Target, a prophage protein from Roseobacteraceae (possibly a single domain of it): MNEKMNDPSHRAYQVYALLRCAMLAEENETSGVDWTGTATVLGLAGELMASVIDSIELNEKAAQKEAA

Starting design, a 90-residue minibinder: SELIEILVLFVQVHESYFDTAYRKLAKKGVDPEVVSRLASEAREELSRVVRDALRSRSARELKRTFKEVVRIYDKHQDRIKELQRELRSQ

Here is the predicted structure of the unmutated complex.
Amino acid sequence: MNEKMNDPSHRAYQVYALLRCAMLAEENETSGVDWTGTATVLGLAGELMASVIDSIELNEKAAQKEAA
Amino acid sequence: SELIEILVLFVQVHESYFDTAYRKLAKKGVDPEVVSRLASEAREELSRVVRDALRSRSARELKRTFKEVVRIYDKHQDRIKELQRELRSQ
Repeated sequence: MNEKMNDPSHRAYQVYALLRCAMLAEENETSGVDWTGTATVLGLAGELMASVIDSIELNEKAAQKEAA
Repeated sequence: SELIEILVLFVQVHESYFDTAYRKLAKKGVDPEVVSRLASEAREELSRVVRDALRSRSARELKRTFKEVVRIYDKHQDRIKELQRELRSQ
């Protein structure tokens, strides 16, 4: 469901999973494989986390407006 | 918190990435002292980010911290690309 995919908690888990995969790839760098995918994962992780935090801030601001 | 744990891991992957990237530049012929200095600079900058994140009290502060990591990454990527260009022109 698209709403679940936009949920901040779900996106945070996706970032965590991507970062764990990238860390495993870096730990295996000595295998002789010329891995170049970490930069791509870091870019995606940064974008997703900016979105996650924006969602959290919007929810916080909405709650503050309703309490006012 | 989950956000802080993700940030710490984000930083750790960056640290590993730069260690590898700078080590490869040294293997290609960049002066090992230059490489060591730049790698140490990246590690020190990222260490400060982690310390700031552990003191964060809001999502807004963590957002700034994530953006600072990206800024550090972009700066070092520019340096790596410049060094790669210099190697090719030799």

The site was largely helical, with a hydrophobic stretch formed by target L19, M23, L42, M49, I53 and I56. Target E26 and a loop carrying E29 and D34 lay at one end, and the acidic target residues D54, E57 and E60 at the other. The binder met this surface with helices 1 and 3. Below, residues belong to the binder unless marked as the target's.

All structures and effects on binding described here were computed, not measured in a laboratory.

## Candidate 1: L9D+R60I

As a result of L9D+R60I, predicted affinity fell sharply, and the starting design remained the parent sequence, the base for further swaps. On helix 1, L9 had rested against target Y16, L19 and R20, whereas aspartate only grazed the first two. On helix 3, I60 made closer contact with target E57 than arginine had. A short, charged group on a mostly nonpolar patch was the likelier cause.

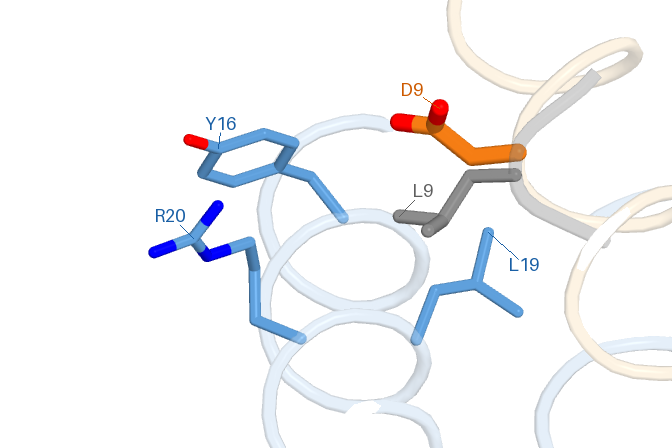
L9D, with the old side chain in gray, the new one in orange, and target Y16, L19 and R20 in blue. Each close-up shows one of several predicted models, with close polar atoms joined by dashes; the text goes by what most predictions agree on, which may be fewer bonds.

## Candidate 2: Y17T+R60Y

Y17T+R60Y appeared detrimental to predicted binding. Y17, on helix 1, had covered target T38, A39 and L42, but threonine hardly reached the surface. Y60 formed a backbone hydrogen bond to target E57, which apparently did not make up for the missing ring at position 17.

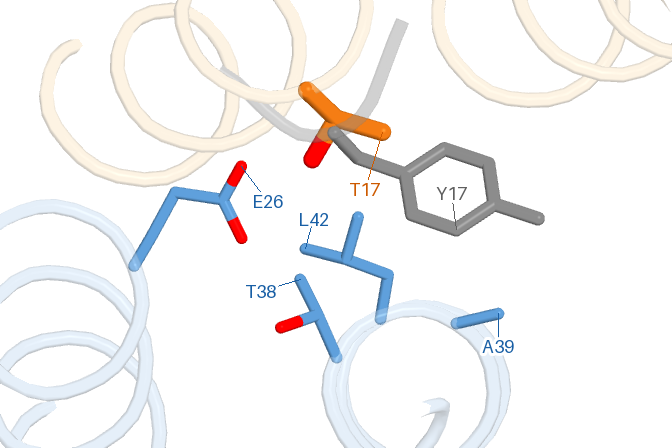
Y17T beside target E26, T38, A39 and L42.

## Candidate 3: L3I+V70Q

Relative to the parent sequence, L3I+V70Q strengthened the modelled association, and both swaps were carried forward. Near the start of helix 1, I3 lay against target I56 as leucine had. Position 70, on helix 3, had no lasting target contact before or after. A59 newly met target E57, but the contacts offered no clear explanation.

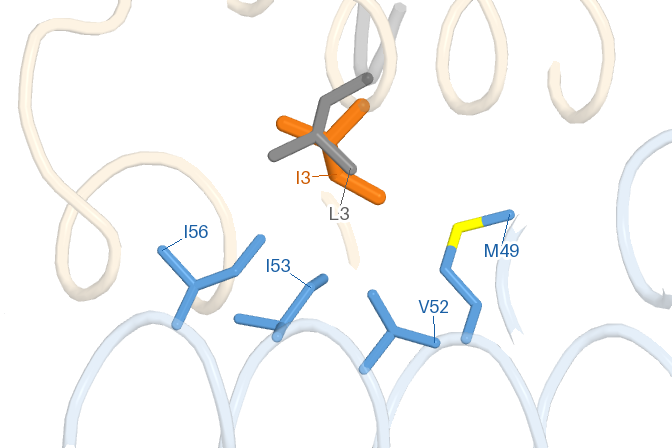
L3I near target M49, V52, I53 and I56.

## Candidate 4: F10D+V13Q

F10D+V13Q was predicted to bind far more weakly than the parent sequence. From helix 1, F10 had spanned target L19, L42, A45, G46 and M49; aspartate kept only target L19. Q13 gained a hydrogen bond to the backbone of target M23 but lost valine's contact with target L42. Polar groups probably paid heavily for shedding water on this hydrophobic surface.

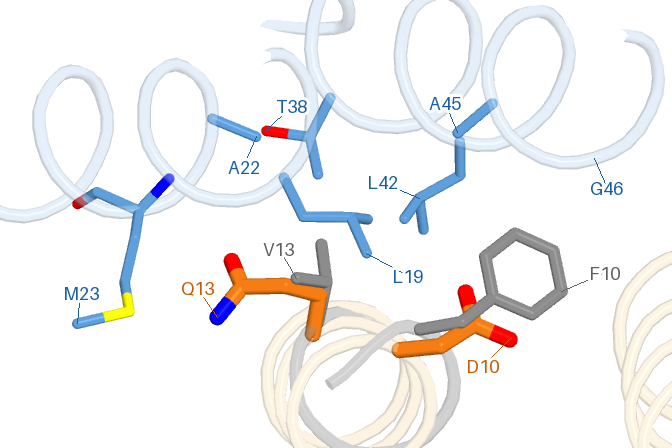
F10D+V13Q among target L19, M23, L42, A45 and G46.

## Candidate 5: Y17K+K63T

Computed binding strength for Y17K+K63T was much lower than for the parent sequence. K17 formed a salt bridge with target E26 and a hydrogen bond to the backbone of target W35, but left target T38 and L42. S16 and T20 also lost hold of target E26. On helix 3, T63 gave up lysine's salt bridges with target D54 and E57, so either swap could have been responsible.

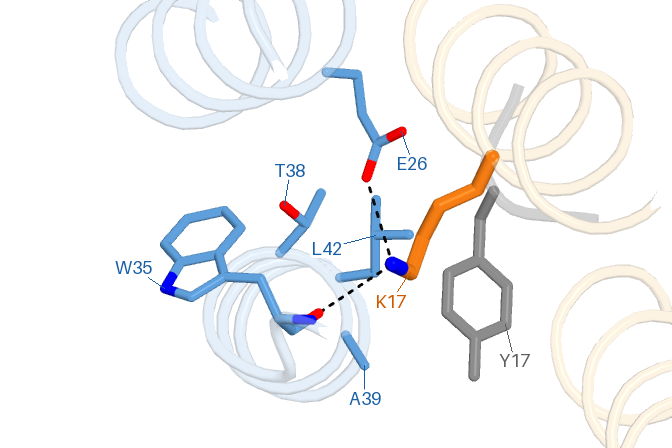
Y17K with target E26, W35, T38, A39 and L42.

## Candidate 6: H14I+K63R

With H14I+K63R, predicted affinity increased, and this candidate became the parent sequence. I14, on helix 1, kept histidine's contact with target L42, while R63 retained target I53 and the salt bridges to target D54 and E57. Elsewhere, L7 reached target M49 and Y73 reached target L42. Isoleucine may have suited its nonpolar neighbour better, or arginine the paired acids, but neither swap was tried alone.

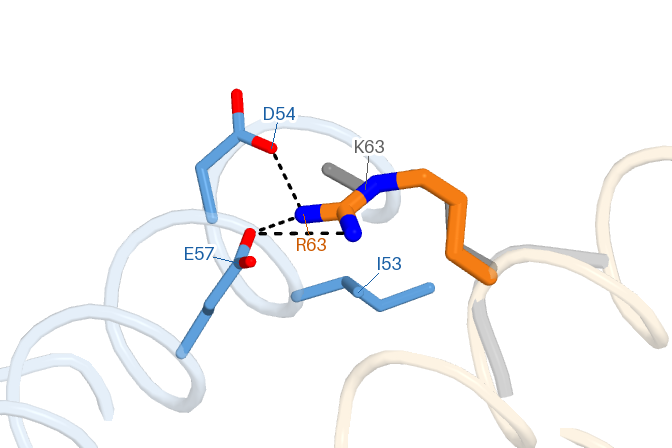
K63R facing target I53, D54 and E57.

## Candidate 7: Y22F+Q84R

Y22F+Q84R appeared beneficial to modelled binding, and both swaps joined the parent sequence. Late in helix 3, Q84 had only brushed target D34, whereas the longer, positive arginine formed a salt bridge with it. K28 also gained a hydrogen bond to the backbone of target G32. A firmer hold on this loop was a plausible reason, although position 22, on helix 1 and without steady target contact in either form, may have helped indirectly.

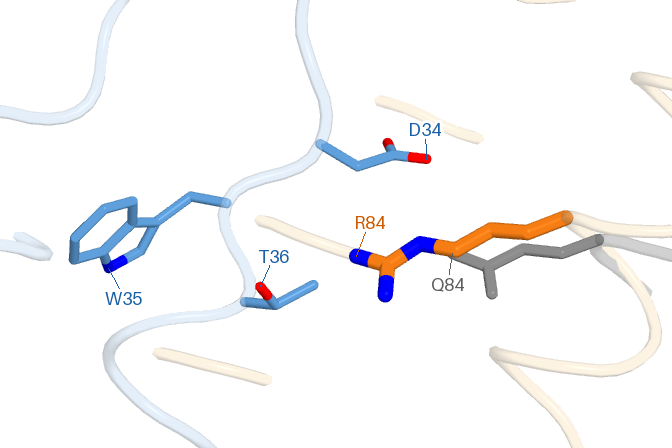
Q84R beside target D34, W35 and T36.

## Candidate 8: I6R+K24R

Relative to the parent sequence, I6R+K24R weakened the predicted association. On helix 1, R6 hydrogen-bonded to the backbone of target A12 but lost isoleucine's contact with target M49. Further along, R24 kept the salt bridge with target E29 but not lysine's hydrogen bonds to the backbone of target S31 and V33. Poorer packing and a looser grip on the loop may both have mattered.

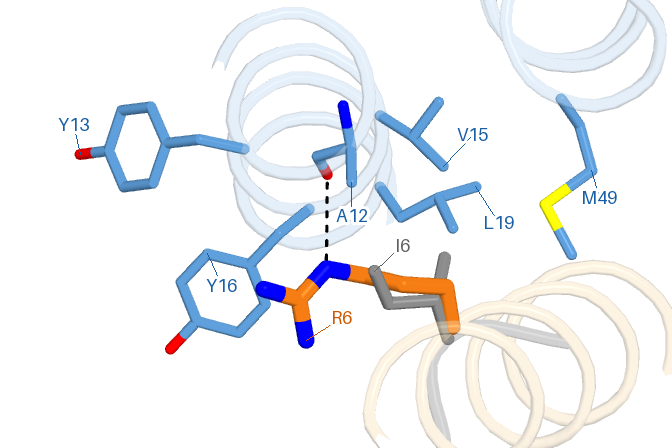
I6R near target A12, V15, Y16 and M49.

## Candidate 9: Y17E+K67R

Y17E+K67R came out far weaker than the parent sequence in the prediction. Y17 had been lying against target E26 and T38, and glutamate in its place brought a negative charge close to target E26. Repulsion was the likely explanation, since neither lysine nor arginine at position 67, on helix 3, steadily touched the target.

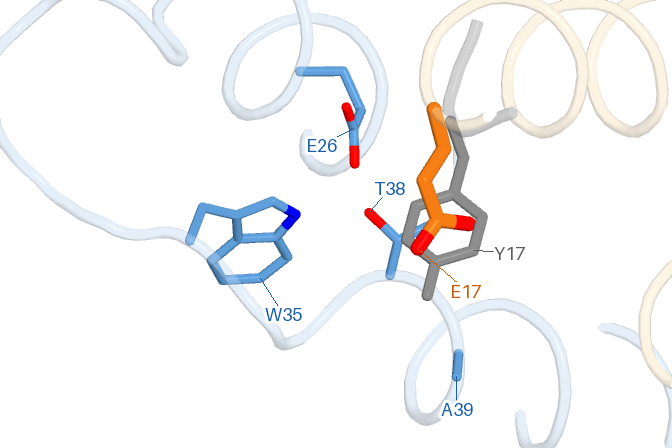
Y17E with target E26, W35, T38 and A39.

## Candidate 10: I3V+I6V

Expected binding strength for I3V+I6V was about level with the parent sequence, which was retained. V3 kept target I56 but lost target M49 and V52; V6 kept target V15 and M49 but lost target A12 and Y16. This end of helix 1 seemed to tolerate smaller side chains that stayed hydrophobic.

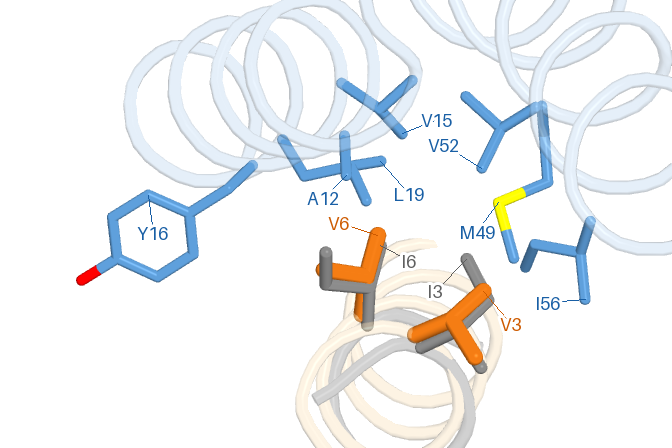
I3V+I6V among target A12, V15, Y16, M49, V52 and I56.

## Candidate 11: F10L+Y73R

As a result of F10L+Y73R, computed affinity decreased. Leucine held target L19 but fell short of target L42, A45 and G46, suggesting that hydrophobicity without the ring's reach was not enough. On helix 3, R73 traded tyrosine's packing against target L42 for a hydrogen bond to its backbone, which may also have cost something.

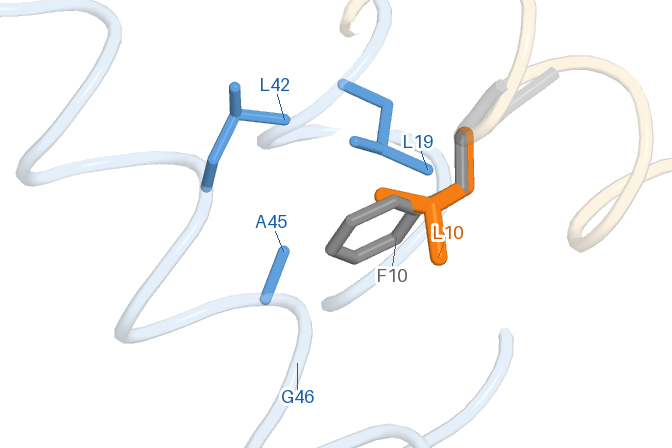
F10L facing target L19, L42, A45 and G46.

## Candidate 12: K24N+L62T

K24N+L62T appeared highly detrimental to predicted binding. The short, neutral asparagine merely skimmed the loop, losing the salt bridge with target E29 and the hydrogen bonds to target S31 and V33. That was the more visible loss, but T62, on helix 3, also offered target I53 a smaller, more polar partner than leucine had.

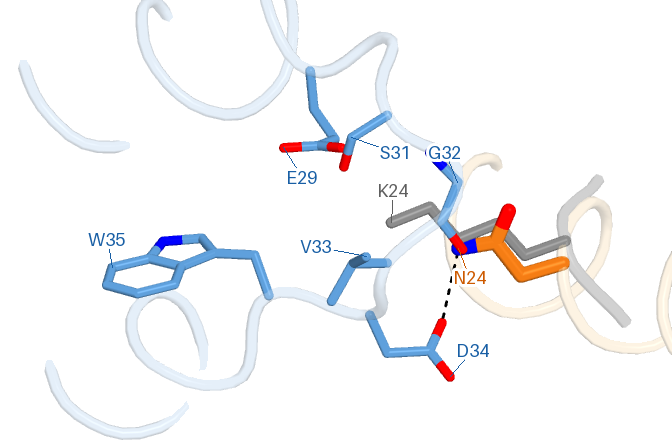
K24N beside target E29, S31, G32, V33 and D34.

## Candidate 13: L9T+F66M

Relative to the parent sequence, L9T+F66M greatly weakened the modelled association. T9 kept target Y16 and L19 but no longer reached target R20. On helix 3, M66 touched target G46, M49 and I53, as phenylalanine had. Less nonpolar surface may have been buried, though the contacts only partly explained so large a drop.

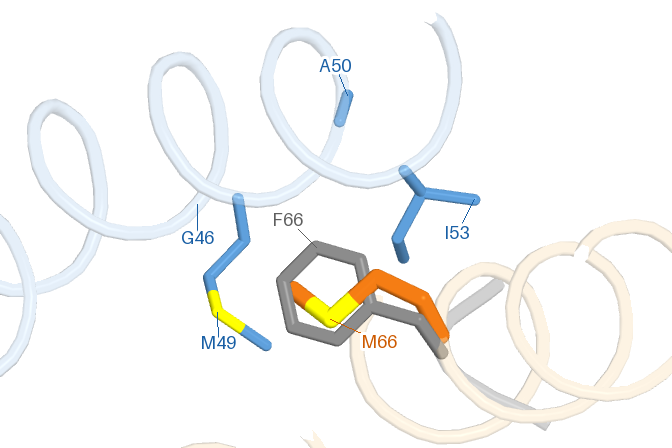
F66M with target G46, M49, A50 and I53.

## Candidate 14: F66V+R84E

Against the parent sequence, F66V+R84E was predicted to be much weaker. E84 lost the salt bridge with target D34, as expected of an acid facing an acid. V66 touched target A50 in place of target G46, while I3 and I6 both slipped off target M49. Charge reversal and disturbed packing were each plausible causes.

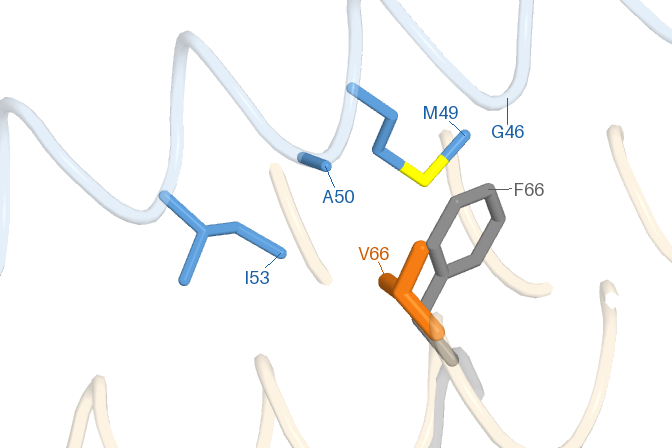
F66V near target G46, M49, A50 and I53.

## Candidate 15: L9M+T20M

Modelled binding strength for L9M+T20M was far below that of the parent sequence. M9 kept leucine's partners, but M20, also on helix 1, could not replace threonine's hydrogen bond to target E26. S16 lost target M23 and E26 as well. Disruption around this glutamate seemed the likelier cause, though a poorer fit at position 9 was not excluded.

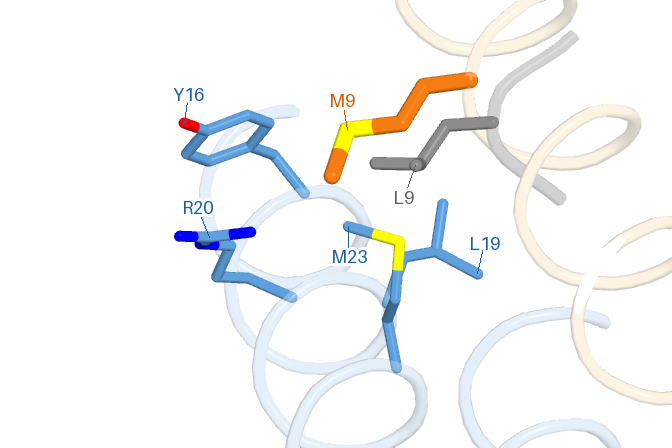
L9M among target Y16, L19, R20 and M23.

## Candidate 16: Y17F+A59Y

With Y17F+A59Y, predicted affinity dropped steeply. F17 still met target E26 and T38 without the hydroxyl. On helix 3, Y59 reached target I53 and hydrogen-bonded to target E60, but lost alanine's contact with target E57. I6, L7 and S16 also shed contacts, so the added bulk may have shifted the binder, although the missing hydroxyl could also have mattered.

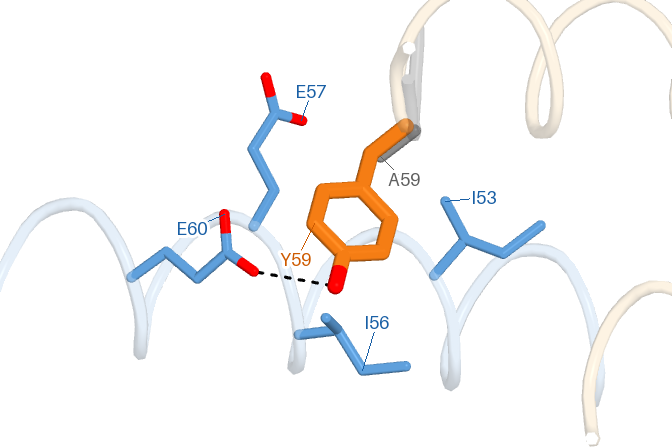
A59Y beside target I53, I56, E57 and E60.

## The resulting design

Candidate 7 was the best overall. It carried L3I+H14I+Y22F+K63R+V70Q+Q84R and was predicted to bind far better than the starting design, with a confidently modelled interface.

Final sequence: SEIIEILVLFVQVIESYFDTAFRKLAKKGVDPEVVSRLASEAREELSRVVRDALRSRSARELRRTFKEVQRIYDKHQDRIKELRRELRSQ

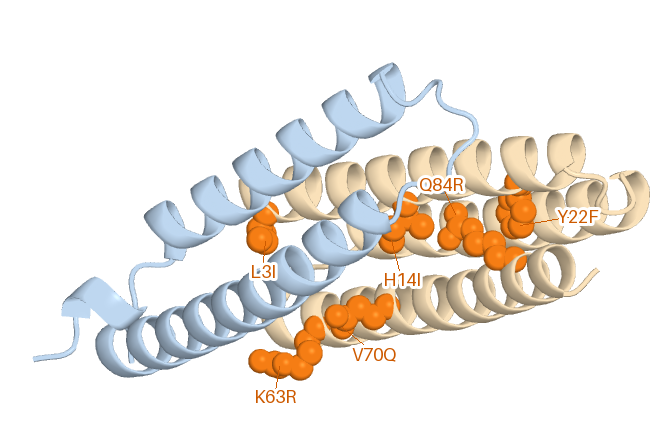
The whole final complex, with the target in pale blue, the binder in pale orange and side chains that differ from the start as orange spheres.

## What the predictions favored

The predictions favored a hydrophobic face over the middle of the site: L9, F10, V13 and I14 around target L19 and L42, with L62 and F66 near target I53. Phenylalanine at positions 10 and 66 lay over target G46, where the absence of a side chain presumably left room for a ring. Positions 3 and 6 accepted isoleucine or valine.

At the acidic edges, they favored long, positive side chains: K24 for target E29 and the loop backbone, R84 for target D34, and R63 for target D54 and E57. Around target E26, the preferred arrangement was a hydrogen-bonding T20 beside Y17, and every candidate that replaced this tyrosine fared worse.

The changes to avoid were polar or charged groups on the hydrophobic face, acids opposite target E26 or D34, smaller replacements for the interface rings, and possibly bulk at position 59. Because all swaps came in pairs, these preferences for individual positions remained inferences.